Side-chain swaps in a minibinder against a Streptobacillus moniliformis protein

The target was a conserved phage C-terminal domain-containing protein from Streptobacillus moniliformis, or possibly one domain of it: MDNKEIIQKIIDYLNEKTNKIFRAKTKATIGFINARLKDKYTLEDFYLVIDTKVEDWKNDRVMNKYLRPSTLFNPTNFENYLNEGLEKRKIEKEVEEIRKEFKKEGWEEW

The starting binder was an 89-residue miniprotein: QQRLRARRRQIRRAVLPLAESILSELRSAIRRHRGSASGRRLERMYDRLSRAADRVEQDEDASPEEQKENQEYLLDLILEAQRLIDASQ

The two are predicted to dock like this:
Amino acid sequence: MDNKEIIQKIIDYLNEKTNKIFRAKTKATIGFINARLKDKYTLEDFYLVIDTKVEDWKNDRVMNKYLRPSTLFNPTNFENYLNEGLEKRKIEKEVEEIRKEFKKEGWEEW
Amino acid sequence: QQRLRARRRQIRRAVLPLAESILSELRSAIRRHRGSASGRRLERMYDRLSRAADRVEQDEDASPEEQKENQEYLLDLILEAQRLIDASQ
Repeated sequence: MDNKEIIQKIIDYLNEKTNKIFRAKTKATIGFINARLKDKYTLEDFYLVIDTKVEDWKNDRVMNKYLRPSTLFNPTNFENYLNEGLEKRKIEKEVEEIRKEFKKEGWEEW
Repeated sequence: QQRLRARRRQIRRAVLPLAESILSELRSAIRRHRGSASGRRLERMYDRLSRAADRVEQDEDASPEEQKENQEYLLDLILEAQRLIDASQ
């Protein structure tokens, strides 16, 4: 998959999750995404960053406007938001594993 | 039986350290937001989570159903606290 296709997928995902209309051809946007791809971040890393901050900001009257490429994909923010999302996913996985134990051995509902 | 009691003890050993990790993160977030509305929300979450963790720590002699209920509530608060910490950054 070439970088143009990857950029389009990332922007399509952002637009879908935020209900906004960002253009994949904007020079600044392409620059942010290409730089992160050169840093070896993956399409899945972009999806996690988007998911993480959409969860935090989509329904926040003040912060919703920062759901945009220049905020999410600059190098300092991208790294911080990715780590945020990875930690959240780790905690969610640990909670899920614990809850599975409740379903075994007679703690199952019903 | 003995297997069920051992399993319940093992689950408690997993839940309580996770709660302590989140309480530590809450303390750091509270310091960063001292004196603000965000800081007050974090303080209230800290108090709620701390009390829920104490209940789980002290419920070893409660019924299995009560222990499960207390731990499920603690797990819910852990996830809520993580969301609140993330929103504060």

The site was mostly helical. Along it the target presented hydrophobic Ile91, Val95, Ile98, Phe102 and Trp107 among charged residues such as Asp56, Glu84, Lys88, Glu94 and Arg99. The binder faced it with its first and third helices.

All structures and outcomes here were computed by a predictive model, not measured. Each candidate carried paired swaps in the binder and was compared with the parent, the best design up to that point.

The first candidate had leucine in place of Pro64 and glutamine in place of Leu79, and predicted binding was reduced. In the parent, Pro64 rested on the target's Trp107, and Leu79 on its Glu92 and Val95. The candidate could not be placed reliably, so its contacts were unknown, though a polar amide is plausibly a poor partner for valine.

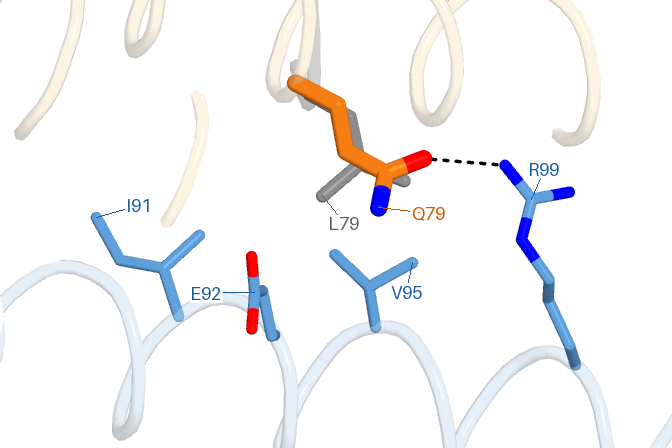
Glutamine (orange) in place of Leu79 (gray), with the target's Ile91, Glu92, Val95 and Arg99 in blue. In every panel, a dashed line is a polar contact in that particular model; a bond that most other predictions lack is treated as absent in the text.

With alanine in place of Leu18 and glutamate in place of Leu79, computed binding went down sharply. No dependable arrangement of the complex emerged. Alanine probably could not reach the target's Glu94 as Leu18 had, while glutamate would have brought a negative charge toward the target's Glu92. Either could have been costly.

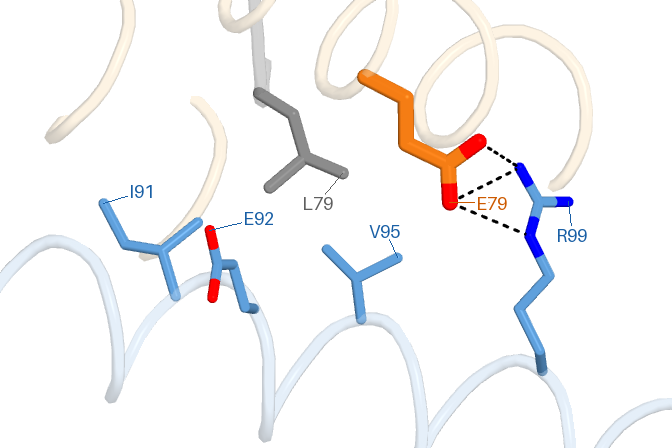
Glutamate in place of Leu79, with the target's Ile91, Glu92, Val95 and Arg99.

Tyrosine in place of Lys68, with threonine in place of Asp86, came out ahead in the prediction. Asp86 had sat close to the target's Asp56 and Glu84, acid against acid. Neutral threonine removed that repulsion and formed hydrogen bonds to the target's Asp56 and Lys88. Tyr68 only grazed the target's Phe102, whereas lysine had lain against both Phe102 and Trp107. Threonine thus offered the clearer explanation, though neither swap was tested alone. This candidate became the parent.

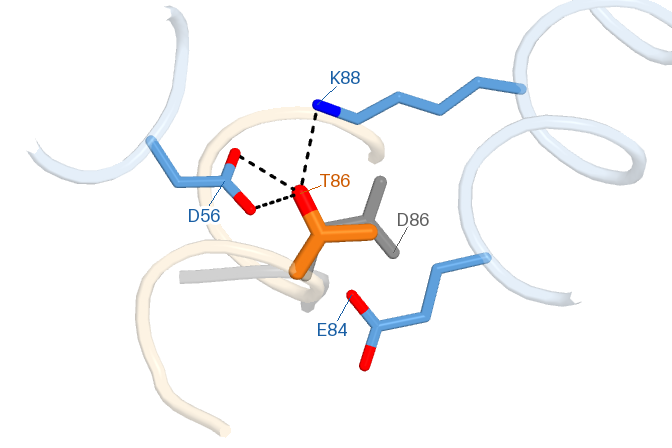
Threonine in place of Asp86, with the target's Asp56, Glu84 and Lys88.

Threonine in place of Val15 and methionine in place of Gln71 left predicted binding essentially unchanged. Threonine, shaped much like valine, still met the target's Ile98, and methionine lay against its Phe102 as glutamine had. Similar size seemed to be enough, and the parent stayed.

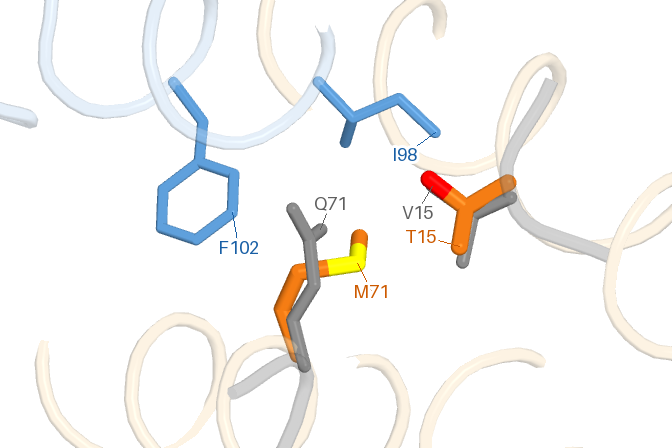
Methionine in place of Gln71 and threonine in place of Val15, with the target's Ile98 and Phe102.

The next candidate put isoleucine in place of Arg7 and phenylalanine in place of Leu18. The predicted effect was negative. Isoleucine gave up arginine's contacts with the target's Phe102 and Trp110 and touched its Glu105 instead. Phenylalanine spread beyond the target's Glu94 onto Ile91, Val95 and Ile98, but the binder's Ala14 lost contact with Ile98. Wider hydrophobic contact at one position did not ensure a better design.

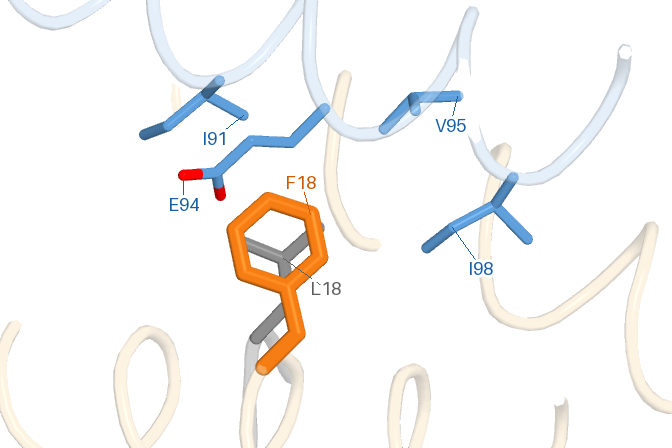
Phenylalanine in place of Leu18, with the target's Ile91, Glu94, Val95 and Ile98.

Alanine in place of Leu18, this time with phenylalanine in place of Ile78, was predicted to be very harmful. Ile78 had only brushed the target's Ile91 and Val95, and the new complex was too uncertain to interpret. A larger ring at 78 evidently could not offset a shortened side chain at 18, and may have added crowding of its own.

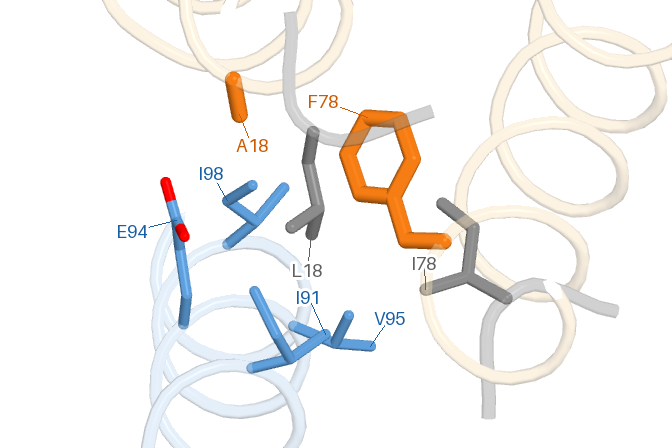
Alanine in place of Leu18 and phenylalanine in place of Ile78, with the target's Ile91, Glu94, Val95 and Ile98.

A candidate with asparagine in place of Leu18 and methionine in place of Glu65 fell far behind in the prediction. Methionine reached the target's Trp110 from a position that had made no steady contact. Asparagine, however, scarcely reached the target's Glu94 and Ile98, suggesting that a short polar group could not fill leucine's role.

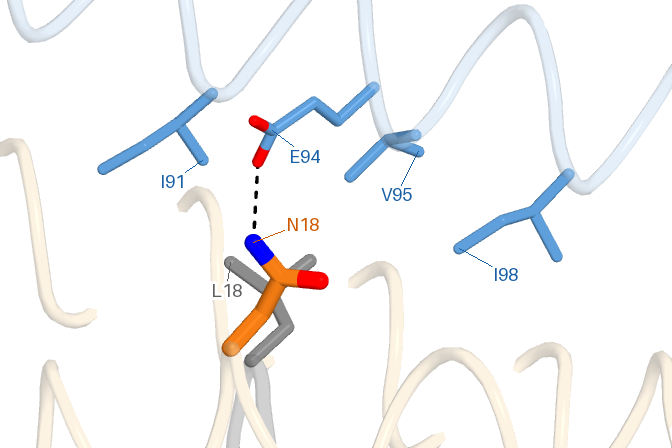
Asparagine in place of Leu18, with the target's Ile91, Glu94, Val95 and Ile98.

Computed binding went down with isoleucine in place of Leu4 and glutamine in place of Leu18. Position 4 kept its contact with the target's Trp110, while glutamine traded leucine's packing against the target's Glu94 for a hydrogen bond. Smaller, larger and polar replacements for Leu18 had all fared worse. Each came with another swap, but together they suggested that both leucine's shape and its nonpolar surface mattered.

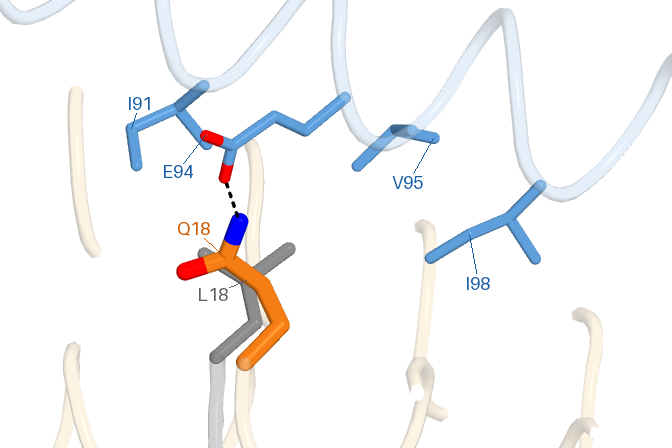
Glutamine in place of Leu18, with the target's Ile91, Glu94, Val95 and Ile98.

Methionine in place of Arg7 and isoleucine in place of Pro64 were predicted to be harmless. Methionine kept arginine's contact with the target's Phe102, and both positions exchanged the target's Trp110 for its Trp107. A long, flexible chain apparently served against these rings even without a charge. With no clear gain, neither swap was kept.

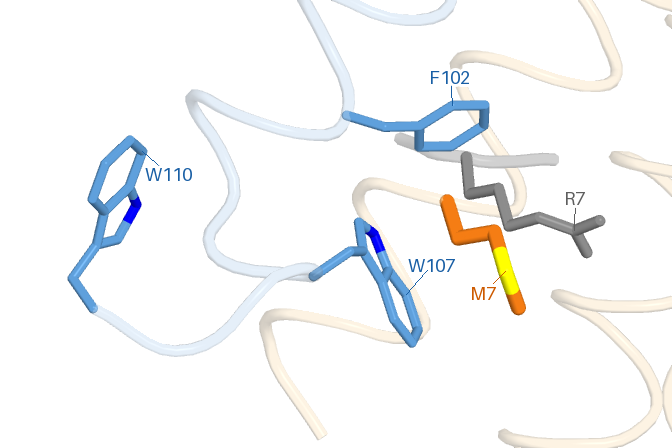
Methionine in place of Arg7, with the target's Phe102, Trp107 and Trp110.

With valine in place of both Leu75 and Gln82, predicted binding was greatly reduced. Leu75 had nestled among the target's Val95, Ile98 and Arg99, and Gln82 had lain along its Lys88 and Ile91. The model found no convincing placement for the candidate. Valine is shorter than either residue and less suited to a helix, so lost reach or a less stable third helix could have been responsible.

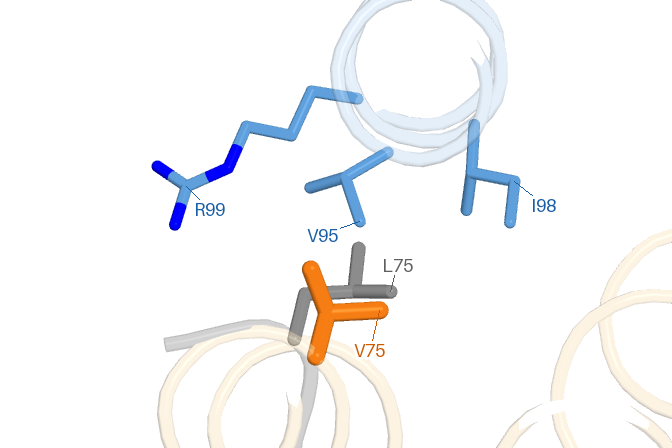
Valine in place of Leu75, with the target's Val95, Ile98 and Arg99.

Tryptophan in place of Ile22, paired with glutamine in place of Asp76, had a strongly negative predicted effect. Tryptophan pressed more fully against the target's Ile91, but the binder's Leu18 lost contact with the target's Glu94. Neutral glutamine could not keep the salt bridge from Asp76 to the target's Arg99. The bulky ring, the missing charge pair or both may have been to blame.

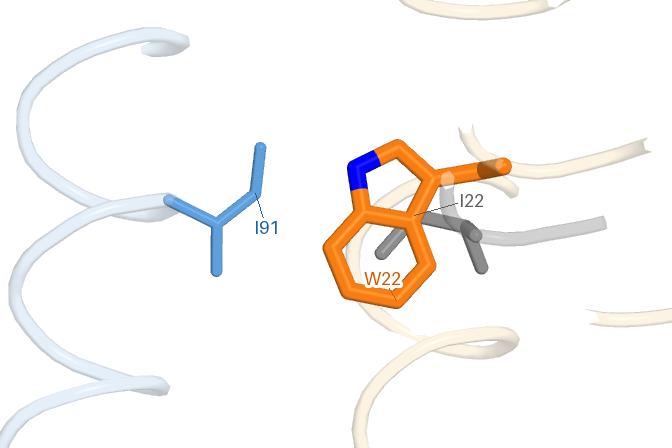
Tryptophan in place of Ile22, with the target's Ile91.

Lysine in place of Arg3 and aspartate in place of Glu72 made little difference to computed binding. Lysine lost arginine's hydrogen bond to the backbone of the target's Glu105, while aspartate, though shorter than glutamate, preserved the salt bridge to the target's Arg99. That backbone bond appeared dispensable, and the parent was retained.

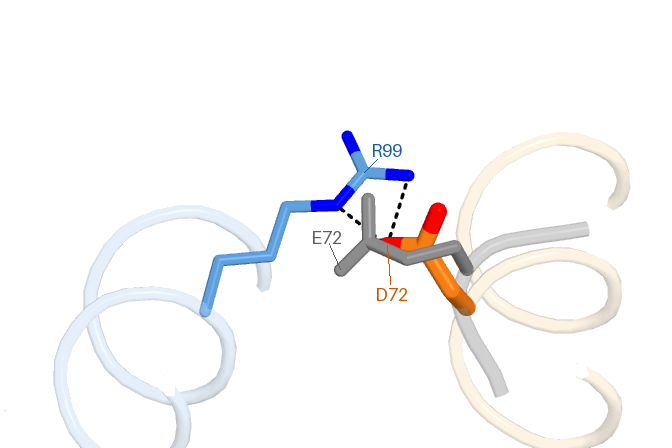
Aspartate in place of Glu72, with the target's Arg99.

Threonine in place of Val15, now with lysine in place of Ile22, came out about level in the prediction. Threonine's contact with the target's Ile98 was faint here. Lysine skimmed the target's Glu87 and Ile91 without forming a salt bridge, and isoleucine had been similarly marginal. Position 22 seemed able to accept a flexible charged chain, but the swaps were not adopted.

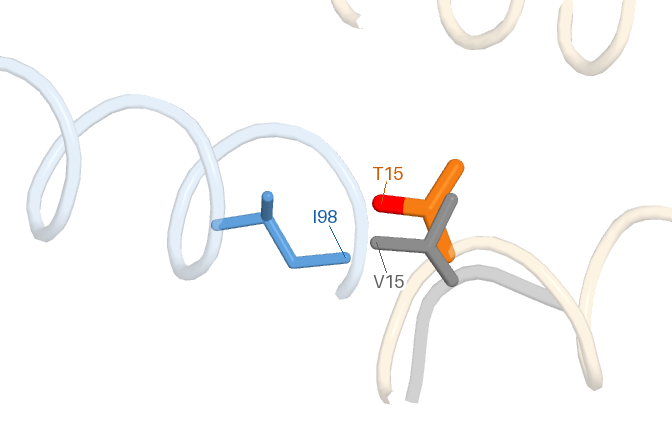
Threonine in place of Val15, with the target's Ile98.

Arginine in place of Ser21 and asparagine in place of Gln89 improved predicted binding. Serine had made no steady contact, whereas arginine reached the target's Glu87 and Glu94 to form salt bridges, despite the like charge of its nearby Lys90. At the binder's tip, asparagine turned a glancing contact with the target's Glu84 into a hydrogen bond. Backbone hydrogen bonds also appeared from the binder's Thr86 and Ala87 to the target's Lys53 and Trp57, respectively. Both swaps passed into the new parent.

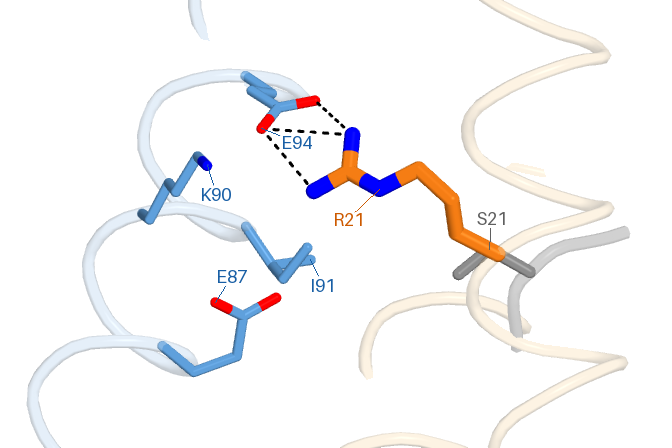
Arginine in place of Ser21, with the target's Glu87, Lys90, Ile91 and Glu94.

Glutamate in place of Gln2 and serine in place of Glu72 had a neutral predicted effect. Position 2 made no steady contact either way. Serine lost the salt bridge to the target's Arg99, perhaps tolerably because the binder's Asp76 also paired with that arginine. The parent stayed.

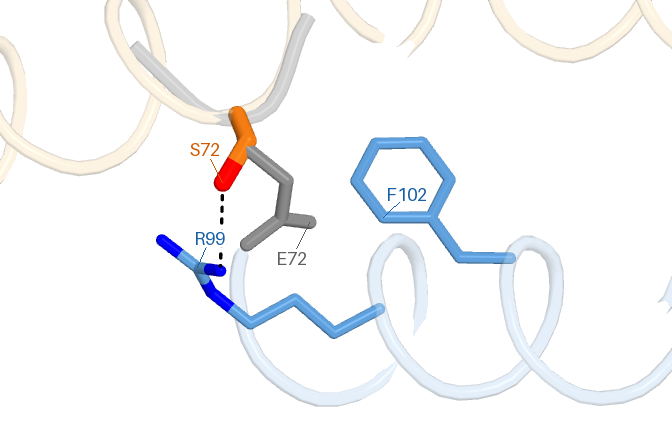
Serine in place of Glu72, with the target's Arg99 and Phe102.

Predicted binding also held steady with methionine in place of Gln10 and isoleucine in place of Arg21. Methionine extended glutamine's contact with the target's Glu101 onto its Ile98 and Phe102, while isoleucine forfeited arginine's salt bridges. A gain may have cancelled a loss, or those bridges may have contributed little. Neither swap was carried forward.

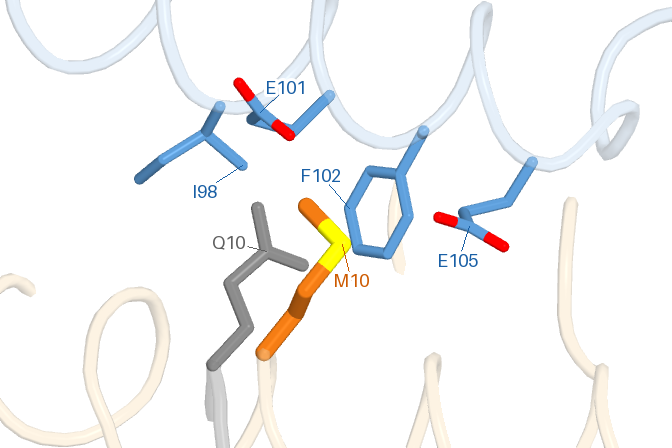
Methionine in place of Gln10, with the target's Ile98, Glu101, Phe102 and Glu105.

Computed binding went up with isoleucine in place of Gln82 and serine in place of Arg83. Isoleucine lay against the target's Lys88 as glutamine had, plausibly a better match for lysine's hydrocarbon stem. Arg83 had only grazed the target's Glu55 and Asp56, whereas serine formed a hydrogen bond to Lys88, taking over that role from the binder's Thr86. The credit belonged to the pair, and this candidate became the parent.

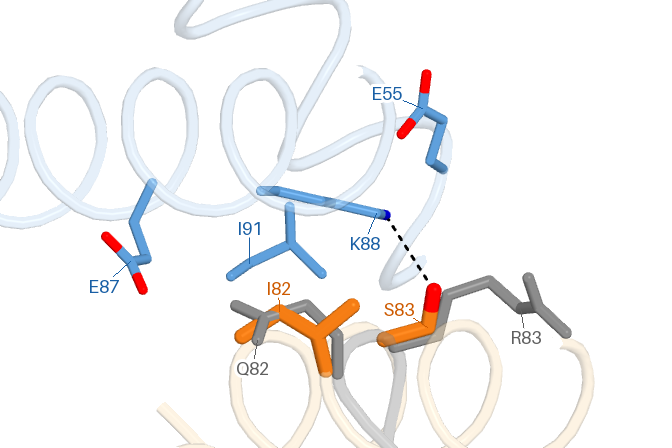
Isoleucine in place of Gln82 and serine in place of Arg83, with the target's Glu55, Glu87, Lys88 and Ile91.

Lysine in place of Tyr68 and aspartate in place of Thr86 restored the starting residues there, and predicted binding dropped steeply. Lysine kept tyrosine's contact with the target's Trp107 and added Phe102. Aspartate lost threonine's hydrogen bond to the target's Asp56 and again set a negative charge beside Asp56 and Glu84, which seemed the likelier cause.

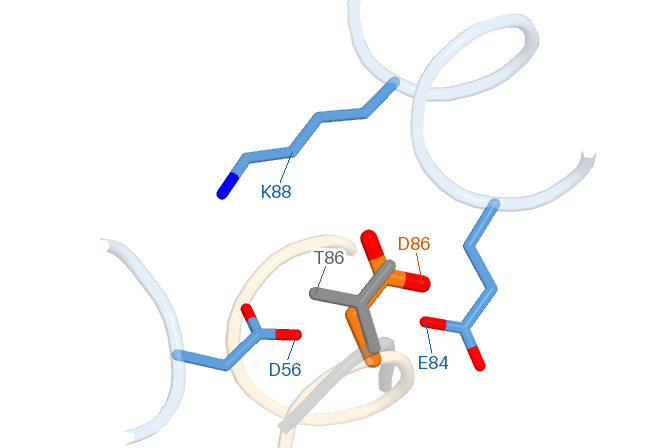
Aspartate in place of Thr86, with the target's Asp56, Glu84 and Lys88.

Tryptophan in place of Tyr68 and tyrosine in place of Thr86 came out behind in the prediction. Position 68 shifted from the target's Trp107 to its Phe102. Tyr86 lay against the target's Glu84 and Lys88 and kept the backbone bond to Lys53, but lost the hydrogen bond to Asp56. Being uncharged may not have been enough at 86, where a small hydroxyl side chain seemed to fit better.

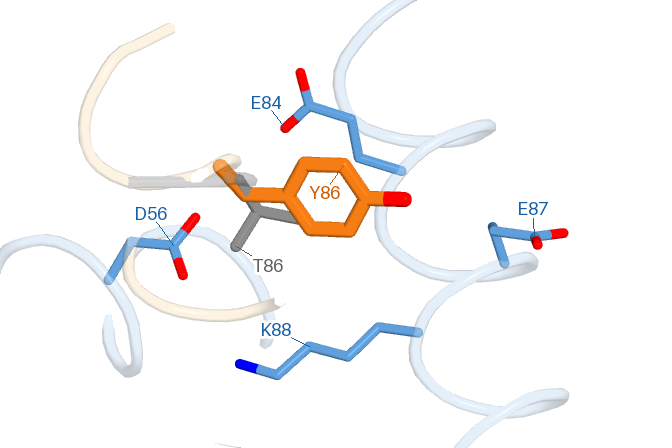
Tyrosine in place of Thr86, with the target's Asp56, Glu84, Glu87 and Lys88.

The best design was therefore the parent carrying Arg21, Tyr68, Ile82, Ser83, Thr86 and Asn89. It came out far ahead of the start in the prediction, with a confidently modelled interface: QQRLRARRRQIRRAVLPLAERILSELRSAIRRHRGSASGRRLERMYDRLSRAADRVEQDEDASPEEQYENQEYLLDLILEAISLITASN

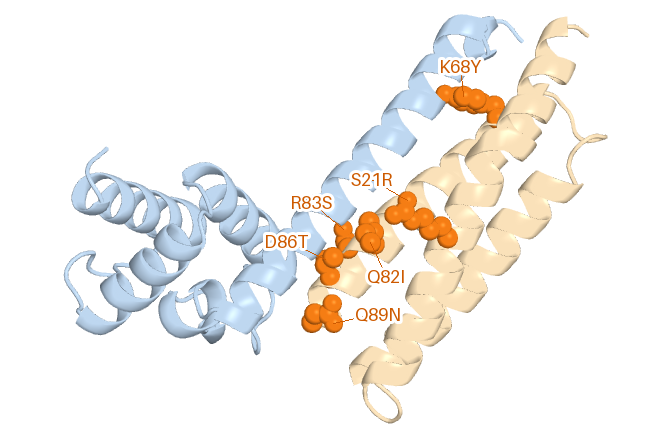
The final complex, with the target pale blue, the binder pale orange and the side chains that differ from the start as orange spheres.

For this target, the predictions favored leucines at binder positions 18, 75 and 79, covering the target's helix from Glu92 to Arg99. Toward one end of the site, the binder's Arg7, Tyr68 and Gln71 lay against the target's aromatic rings, with methionine tolerated at 7 and 71. The target's Arg99 paired with the binder's Asp76 and Glu72, of which Glu72 appeared dispensable. Arginine at 21 complemented the target's Glu94, though its own contribution remained uncertain.

At the other end, the predictions favored compact, uncharged hydrogen bonders: the binder's Ser83 for the target's Lys88, Thr86 for its Asp56 and Asn89 for its Glu84, with nonpolar Ile82 alongside. They disfavored designs with an acid or a large ring at 86, any tested replacement for Leu18, a polar residue at 79, a shorter side chain at 75, or tryptophan at 22 combined with loss of the acid at 76. Since swaps always came in pairs, these preferences were inferences, best supported where several candidates agreed.